Substitutions in a nanobody directed at the DNA helicase DinG

Target, ATP-dependent DNA helicase DinG from Enterobacteriaceae: MEQGKIVIPQMRYEPLIDNEEQHIAEMAAYFRQALESKKHHGMLVLFASGRAMQRFLEHVTDLRLLLLVQGDQPRYRLVELHRKRVANGERSVLIGLQSFAEGLDLKGDLLTQVHIHKIAFPPIDSPVVITEGEWLKSLNRYPFEVQSLPSASFNLIQQVGRLIRSHGCWGEVVIYDKRLLTKSYGQRLLNALPVFPIERPEVPEVKKRPTKVVAGRKKSIRAKGRAPTDR

Starting nanobody: QVQLQESGGGLVQAGGSLRLSCAASAASNQKLYMGWYRQAPGKERAAAAAANDGDLILAADSVKGRFTISRDNAKNTVYLQMNSLKPEDTAVYYCAAFDKYYFTYLYWGQGTQVTVSS

The predicted pose of the binder on its target:
């Protein structure tokens, strides 16, 4: 049966402000490991904030030539390059915020793997969020249940829905947020998604400090090989 | 088994221009994503500009409109044209390449110094 799957790596850190660096480092480590898979040509990585995206890019500086990042060029140009790469049988990774992916129509090999940085809740310090929350409290309602959780559920559905096709679709959604499994609200978010198998792979060990760079040396996660003999 | 050799660095006055070259020694020259990184004193190496078969992928905000990347497939060489240079462009510039087949297999050149005086 051809189906999608949800991957929730065994992250050591939750994607909270106090853990942002550690969480992003783990995400980058798993992302590098995921690039070793030969099943996916077209990939999309979505971040909840520009800060998180920039921190991630700092952990994968050596991969920068491979990545098509929101802000580097106009969106239509990045998408055109992505299509060209995949049409040539090459791997291609689009990276951006949720807004970058709105209205993006990538099907088949153009998009078979989506990476989601974390559950995106509305900003707690927004004047609209604060005012609406105070109004809800005056009605004996919980803003989290009425405002935040439905918004996060909608965003997650939109992100996952980018892999949905009518026939023969295969895709993988990697969600770097263990709160989907550890928090009471996590099951409600999962219940809003298509029924896909959930996998919990381990996350590679993260180096605490960058290793030194030696000129002329590769910094690939693959061994020194050039042959395409593993097909 | 790709080796990258940079050339064209040097000292230049602010407002001047330099053209960096990077020759690739591999038989698979059309199988590479190629670009330029730079490392300023006291900073980490960062991508400056990159192209995919002549199509611009990336130009850092600090160099947009001033740096142009191009490729000569016959000579297996990528160029970085740097115009309107500023003192903050002072850095070691590294040519870098990814093998299109082994997607994450990265090659580096040895670097070439660019110094922009006031």
């Amino acid at each position: 049966m051809e189906q999608g799957k949800i991957v929730i790596p065994q992250m050591r850190y939750e994607p909270l402000i106090d853990n942002e660096e550690q969480h992003i480092a783990e995400m980058a480590a798993y992302f590098r490991q995921a690039l070793e898979s030969k099943k996916h040509h077209g990939m999309l990585v979505l971040f909840a904030s520009g800060r998180a995206m920039q921190r991630f890019l700092e952990h994968v500086t050596d991969l920068r030539l491979l990545l098509l990042v929101q802000g580097d060029q106009p969106r239509y140009r990045l998408v055109e390059l992505h299509r060209k790469r995949v049409a040539n049988g090459e791997r291609s990774v689009l990276i951006g915020l949720q807004s970058f992916a709105e209205g993006l129509d990538l099907k088949g090999d153009l998009l078979t793997q989506v990476h989601i940085h974390k559950i995106a809740f509305p900003p707690i310090d927004s004047p609209v969020v604060i005012t609406e929350g105070e109004w809800l409290k005056s009605l004996n309602r919980y803003p989290f249940e009425v405002q935040s959780l439905p918004s996060a559920s909608f965003n997650l559905i939109q992100q996952v829905g980018r892999l949905i096709r009518s026939h023969g679709c295969w895709g993988e959604v990697v969600i770097y947020d263990k709160r989907l499994l550890t928090k009471s609200y996590g099951q409600r978010l999962l219940n809003a998604l298509p029924v896909f198998p959930i996998e919990r792979p381990e996350v590679p060990e993260v180096k605490k400090r960058p290793t030194k760079v030696v000129a002329g040396r590769k910094k690939s996660i693959r061994a020194k090989g050039r042959a395409p003999t593993d097909r | 088994q790709v080796q990258l050799q940079e050339s064209g660095g040097g000292l230049v006055q602010a407002g001047g221009s330099l053209r960096l070259s990077c020759a690739a020694s591999a038989a698979s020259n059309q199988k590479l994503y190629m670009g330029w990184y730079r490392q300023a004193p006291g900073k980490e190496r960062a991508a400056a500009a990159a192209a995919n078969d002549g199509d611009l992928i990336l130009a850092a905000d600090s160099v947009k409109g001033r740096f142009t990347i191009s490729r000569d497939n016959a000579k297996n060489t990528v160029y970085l044209q740097m115009n309107s240079l500023k003192p903050e462009d002072t850095a070691v510039y590294y040519c870098a390449a990814f093998d299109k087949y082994y997607f994450t297999y990265l090659y580096w050149g040895q670097g070439t110094q660019v110094t922009v005086s006031s």

The site centred on a helical stretch of the target, T61 to L66, where leucines lay among charged side chains. Nearby were target D72 and Q73 in a loop, K84 and R85 in a helix, and the loop carrying E90 and R91. Numbering is sequential along each chain, not by an antibody scheme. All structures and binding effects described here were computed, and none was measured. Each variant was compared with the parent sequence, meaning the best design up to that point.

1. I57V+L58F+T104D was flagged for a predicted affinity gain. In CDR2, V57 kept the backbone hydrogen bond to target Q73, and F58 lay against target R64 and D72 as leucine had, perhaps offering the arginine a better, flat surface. In CDR3, position 104 left target L35 and came just within reach of K38. The nanobody shifted, and its N52 gained a hydrogen bond to target R85. All three substitutions entered the parent sequence.

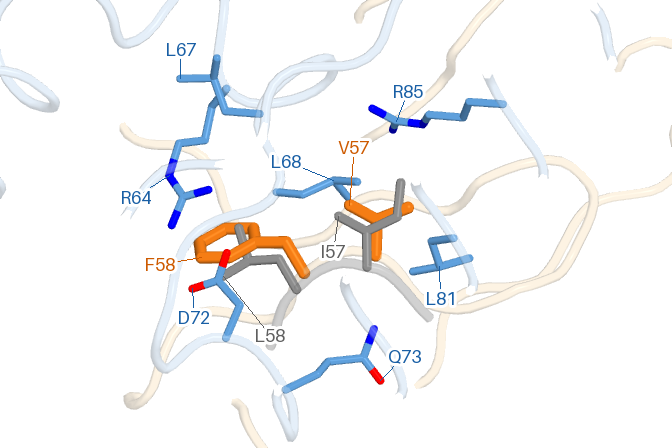
I57V+L58F near target R64, D72 and Q73, with old side chains in gray, new ones in orange and target residues in blue. Each close-up shows one of several predicted models, with close polar atoms joined by dashes; only those that persist from model to model count as bonds in the text.

2. When N52D+F103G was examined, predicted binding surpassed that of the parent sequence. In CDR2, D52 turned the hydrogen bond with target R85 into a salt bridge, despite the like charge of target E90 nearby. G103 gave up packing on target L35, L66 and R91 but made a backbone hydrogen bond to R91, possibly because glycine let CDR3 settle differently. Nanobody D53 also paired with target K84. Both substitutions were carried forward.

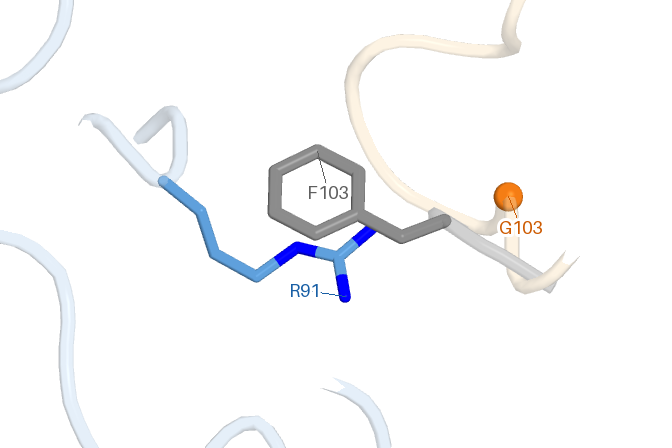
F103G beside target R91, with the old binder laid onto the new pose.

3. The bottom line on A97W+D104E was much poorer predicted binding. At the base of CDR3, tryptophan only grazed target L65, as alanine had. E104 lost the packing on target E36 and the salt bridge to K38 that aspartate had by then formed, suggesting that the acid's length mattered as well as its charge.

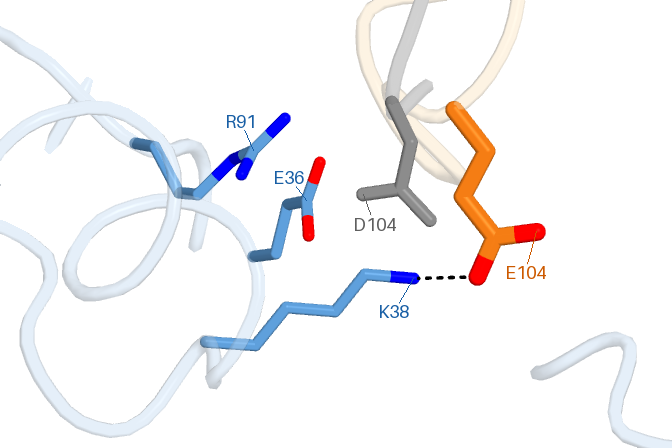
D104E with target E36, K38 and R91.

4. G35V+Y107T raised a flag for a large predicted affinity loss. No reliable complex emerged. In the parent sequence, G35 in CDR1 had only brushed target L65, and Y107 in CDR3 target V214. Such faint contacts did not explain the result, though valine may have needed room that glycine left free.

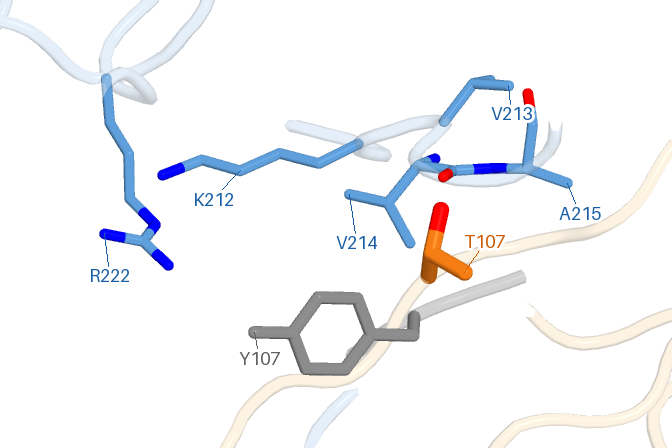
Y107T near target K212, V213 and V214, with the variant laid onto the earlier design's pose.

5. For F58D+Y105W, computed binding fell far below that of the parent sequence. The variant could not be placed with confidence. Aspartate removed the ring lying on target R64 and D72 and could plausibly have repelled D72. Y105 in CDR3 had only skimmed target K212, V214 and P228.

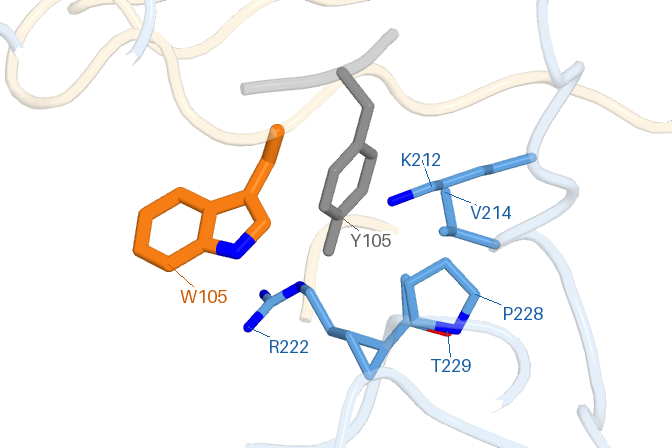
Y105W near target K212, V214 and P228, with the variant laid onto the earlier design's pose.

6. D52S+L56Q+Y105W came down to much weaker predicted binding. Its binding mode was also unresolved. Serine removed the charge that had paired with target R85, a plausible cost. L56 in CDR2 had bonded to target Q73 through its backbone, which glutamine could in principle also do. Y105W appeared in both this variant and the last, but never alone.

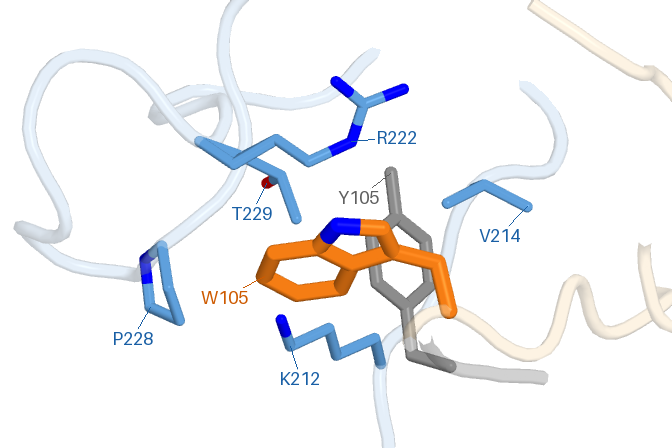
Y105W beside target V214, R222 and P228, with the variant laid onto the earlier design's pose.

7. D55S+F58V was flagged for a steep drop in predicted affinity. S55 lost the salt bridge to target K84 and found no stable replacement, while V58 scarcely reached target R64 and D72. Either loss in CDR2 could have outweighed the new packing of nanobody F98 on target L66.

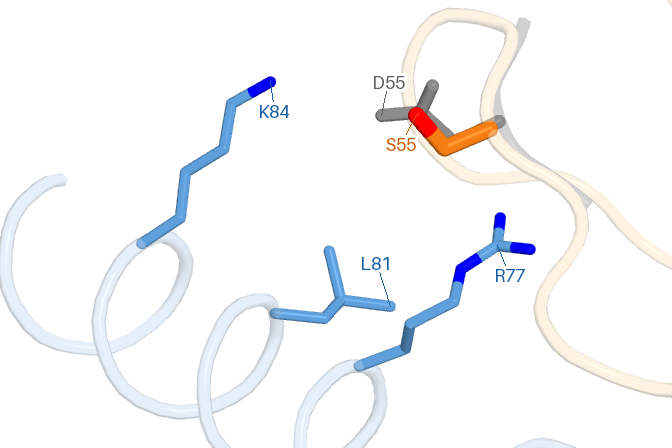
D55S with target R77, L81 and K84.

8. Modelled binding of D52A+L56V+Y105L proved far weaker than that of the parent sequence. A52 could not form the salt bridge to target R85. V56 retained the backbone bond to target Q73, and L105 remained peripheral, near target K224 to R226. Together with variant 6, this pointed to a need for the acid at 52, although both variants also changed 56 and 105.

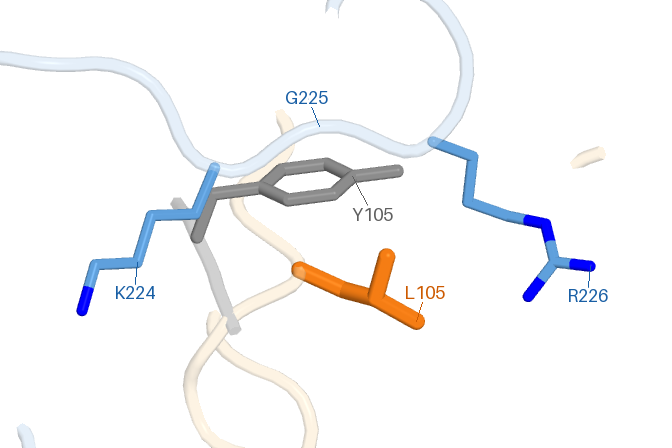
Y105L near target K224, G225 and R226, with the old binder laid onto the new pose.

9. The verdict on L56Y+A97I was poorer predicted binding. Y56 traded the backbone bond to target Q73 for packing on L68, Q73 and L81 and a hydrogen bond to D72, while I97 hardly met target L65. As the nanobody moved, its D53 lost target K84 and its L106 lost target L65. Richer local contacts did not ensure a better complex.

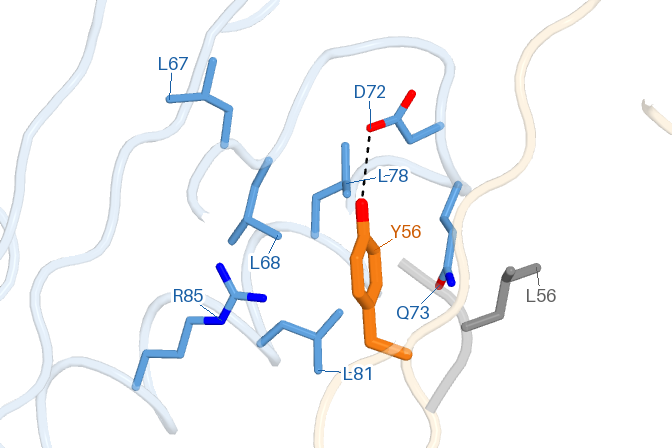
L56Y among target L68, D72, Q73 and L81.

10. V57I+A97F+L106N drew a flag for lower predicted affinity. I57 packed on target L81, but F97 found no lasting contact. In CDR3, N106 replaced packing on target D62 and L65 with a hydrogen bond to the D62 backbone, probably a poor exchange beside a leucine. None of the larger residues tried at 97 had added packing.

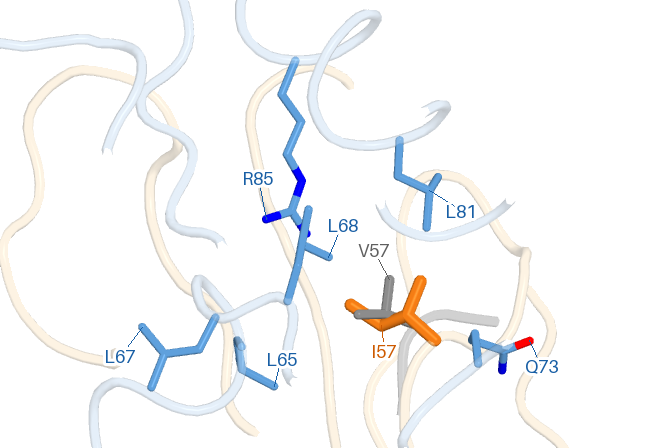
V57I with target L68, Q73 and L81.

11. A50L+L106E was computed to bind far less well than the parent sequence. L50 in CDR2 packed on target R64 and L65, but framework A47 and Y37 lost their respective packing on those residues, as though displaced. E106 reached target I221 but left L65 and set a negative charge beside target D62, a likely repulsion.

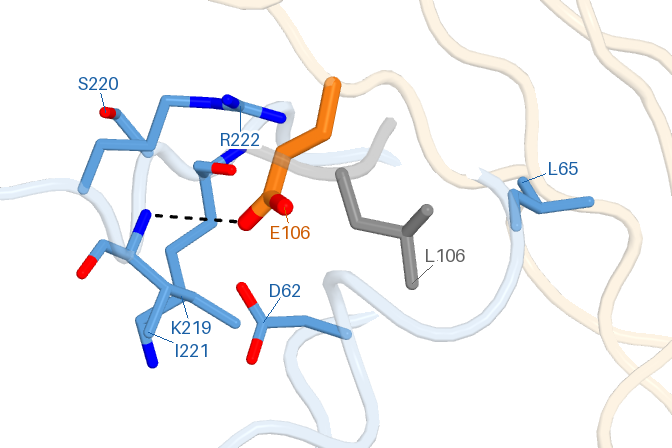
L106E near target D62, L65 and I221.

12. The bottom line on Y33V+F58Y was essentially unchanged predicted binding. In CDR1, V33 gave up packing on target L66 and R85 and a hydrogen bond to E90, and rested on L65 instead. Nanobody A50, L56 and F98 gained packing, perhaps in compensation. Y58 preserved the ring's contacts with target R64 and D72. The parent sequence was retained.

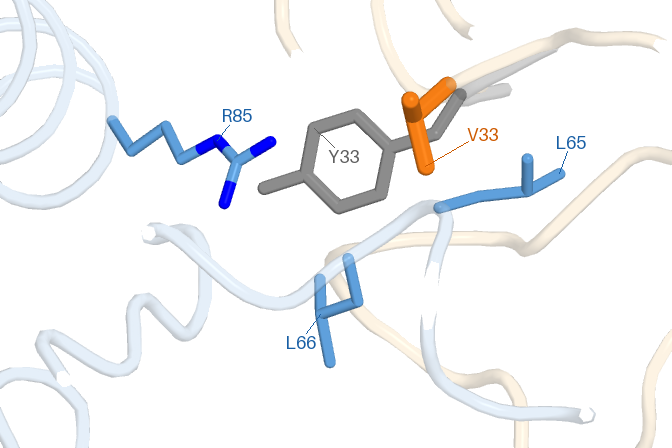
Y33V with target L65, L66 and R85, with the old binder laid onto the new pose.

13. G35P+F58I+D99E was flagged for a major predicted affinity loss. No dependable pose was found. Proline may have strained the backbone at 35, and isoleucine removed the ring facing target R64 and D72. D99 in CDR3 had made only marginal contact with target R91. The individual effects could not be separated.

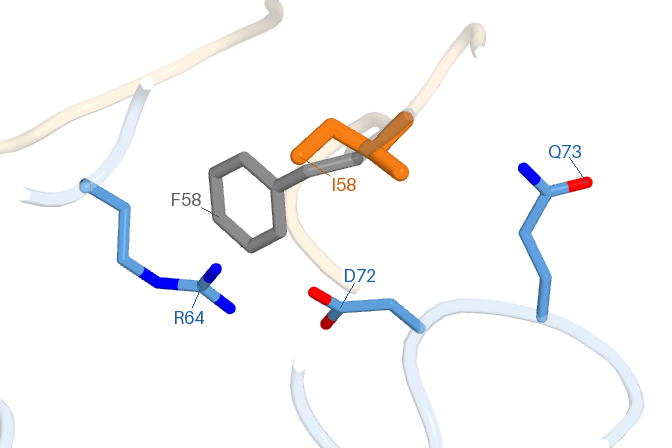
F58I near target R64, D72 and Q73, with the variant laid onto the earlier design's pose.

14. For Y33V+L106I, predicted binding rose above that of the parent sequence. V33 again exchanged target L66, R85 and E90 for L65, and I106 kept the packing on target D62 and L65. Nanobody A50 closed onto L65 too, and L56 onto target Q73, although D53 lost its salt bridge to target K84. Snugger hydrophobic cover of L65 may have helped, but Y33V had shown no net benefit alongside F58Y and could not take sole credit. Both substitutions were adopted.

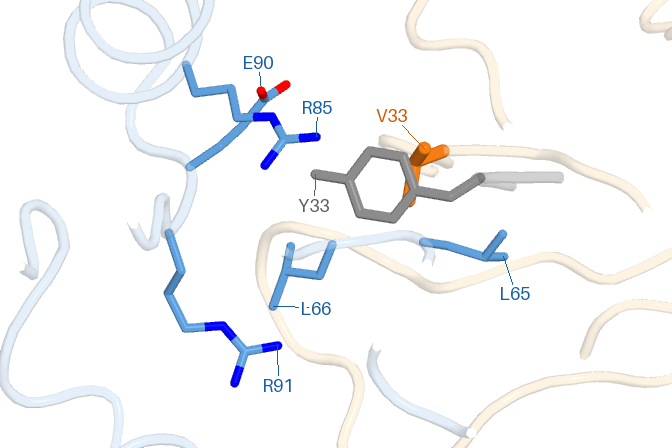
Y33V with target L65, L66, R85 and E90.

15. D99W+K100R+Y102D came down to far poorer predicted binding. In CDR3, W99 lost a backbone hydrogen bond to target R91. R100 kept the salt bridge to target E90 but lost lysine's packing on L66 and R85 and its backbone bonds to R91. D102 lost tyrosine's packing and backbone bond at target K38, despite its complementary charge. A new salt bridge from nanobody D104 to target R91 apparently could not make up for these losses.

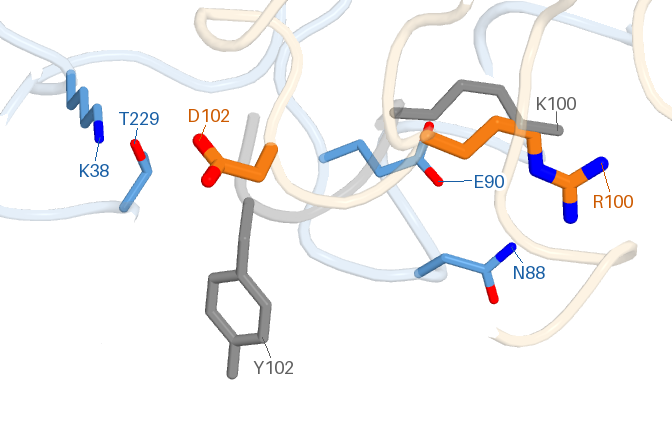
K100R+Y102D near target K38 and E90, with the old binder laid onto the new pose.

The best design was variant 14, carrying Y33V+N52D+I57V+L58F+F103G+T104D+L106I. It had a confidently modelled interface and was predicted to bind far better than the starting nanobody.

Final sequence: QVQLQESGGGLVQAGGSLRLSCAASAASNQKLVMGWYRQAPGKERAAAAAADDGDLVFAADSVKGRFTISRDNAKNTVYLQMNSLKPEDTAVYYCAAFDKYYGDYIYWGQGTQVTVSS

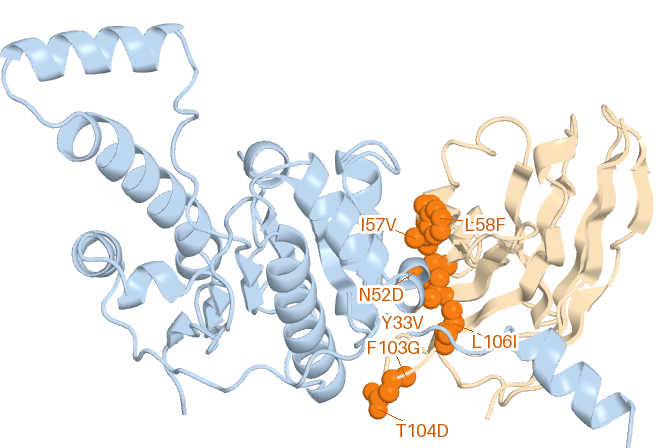
The final complex, with the target in pale blue, the binder in pale orange and side chains that differ from the start as orange spheres.

For this target, the predictions favored hydrophobic cover of its L63, L65 and L66, supplied by nanobody V33, Y37, A50, F98 and I106. They favored an aromatic ring at 58 against target R64 and D72, and aspartates at 52, 55 and 104 facing target R85, K84 and K38, respectively. Nanobody L56 and V57 held target Q73 through their backbones. In CDR3, K100 paired with target E90, Y102 lay on target K38, and the backbones of D99, K100 and G103 bonded to target R91.

The predictions disfavored variants that enlarged nanobody G35, A50 or A97, put a polar or acidic residue at 106, removed the ring at 58, neutralized 52 or 55, lengthened D104 or rebuilt 99, 100 and 102 together. Because substitutions were always combined, these were preferences inferred from groups of changes rather than isolated effects.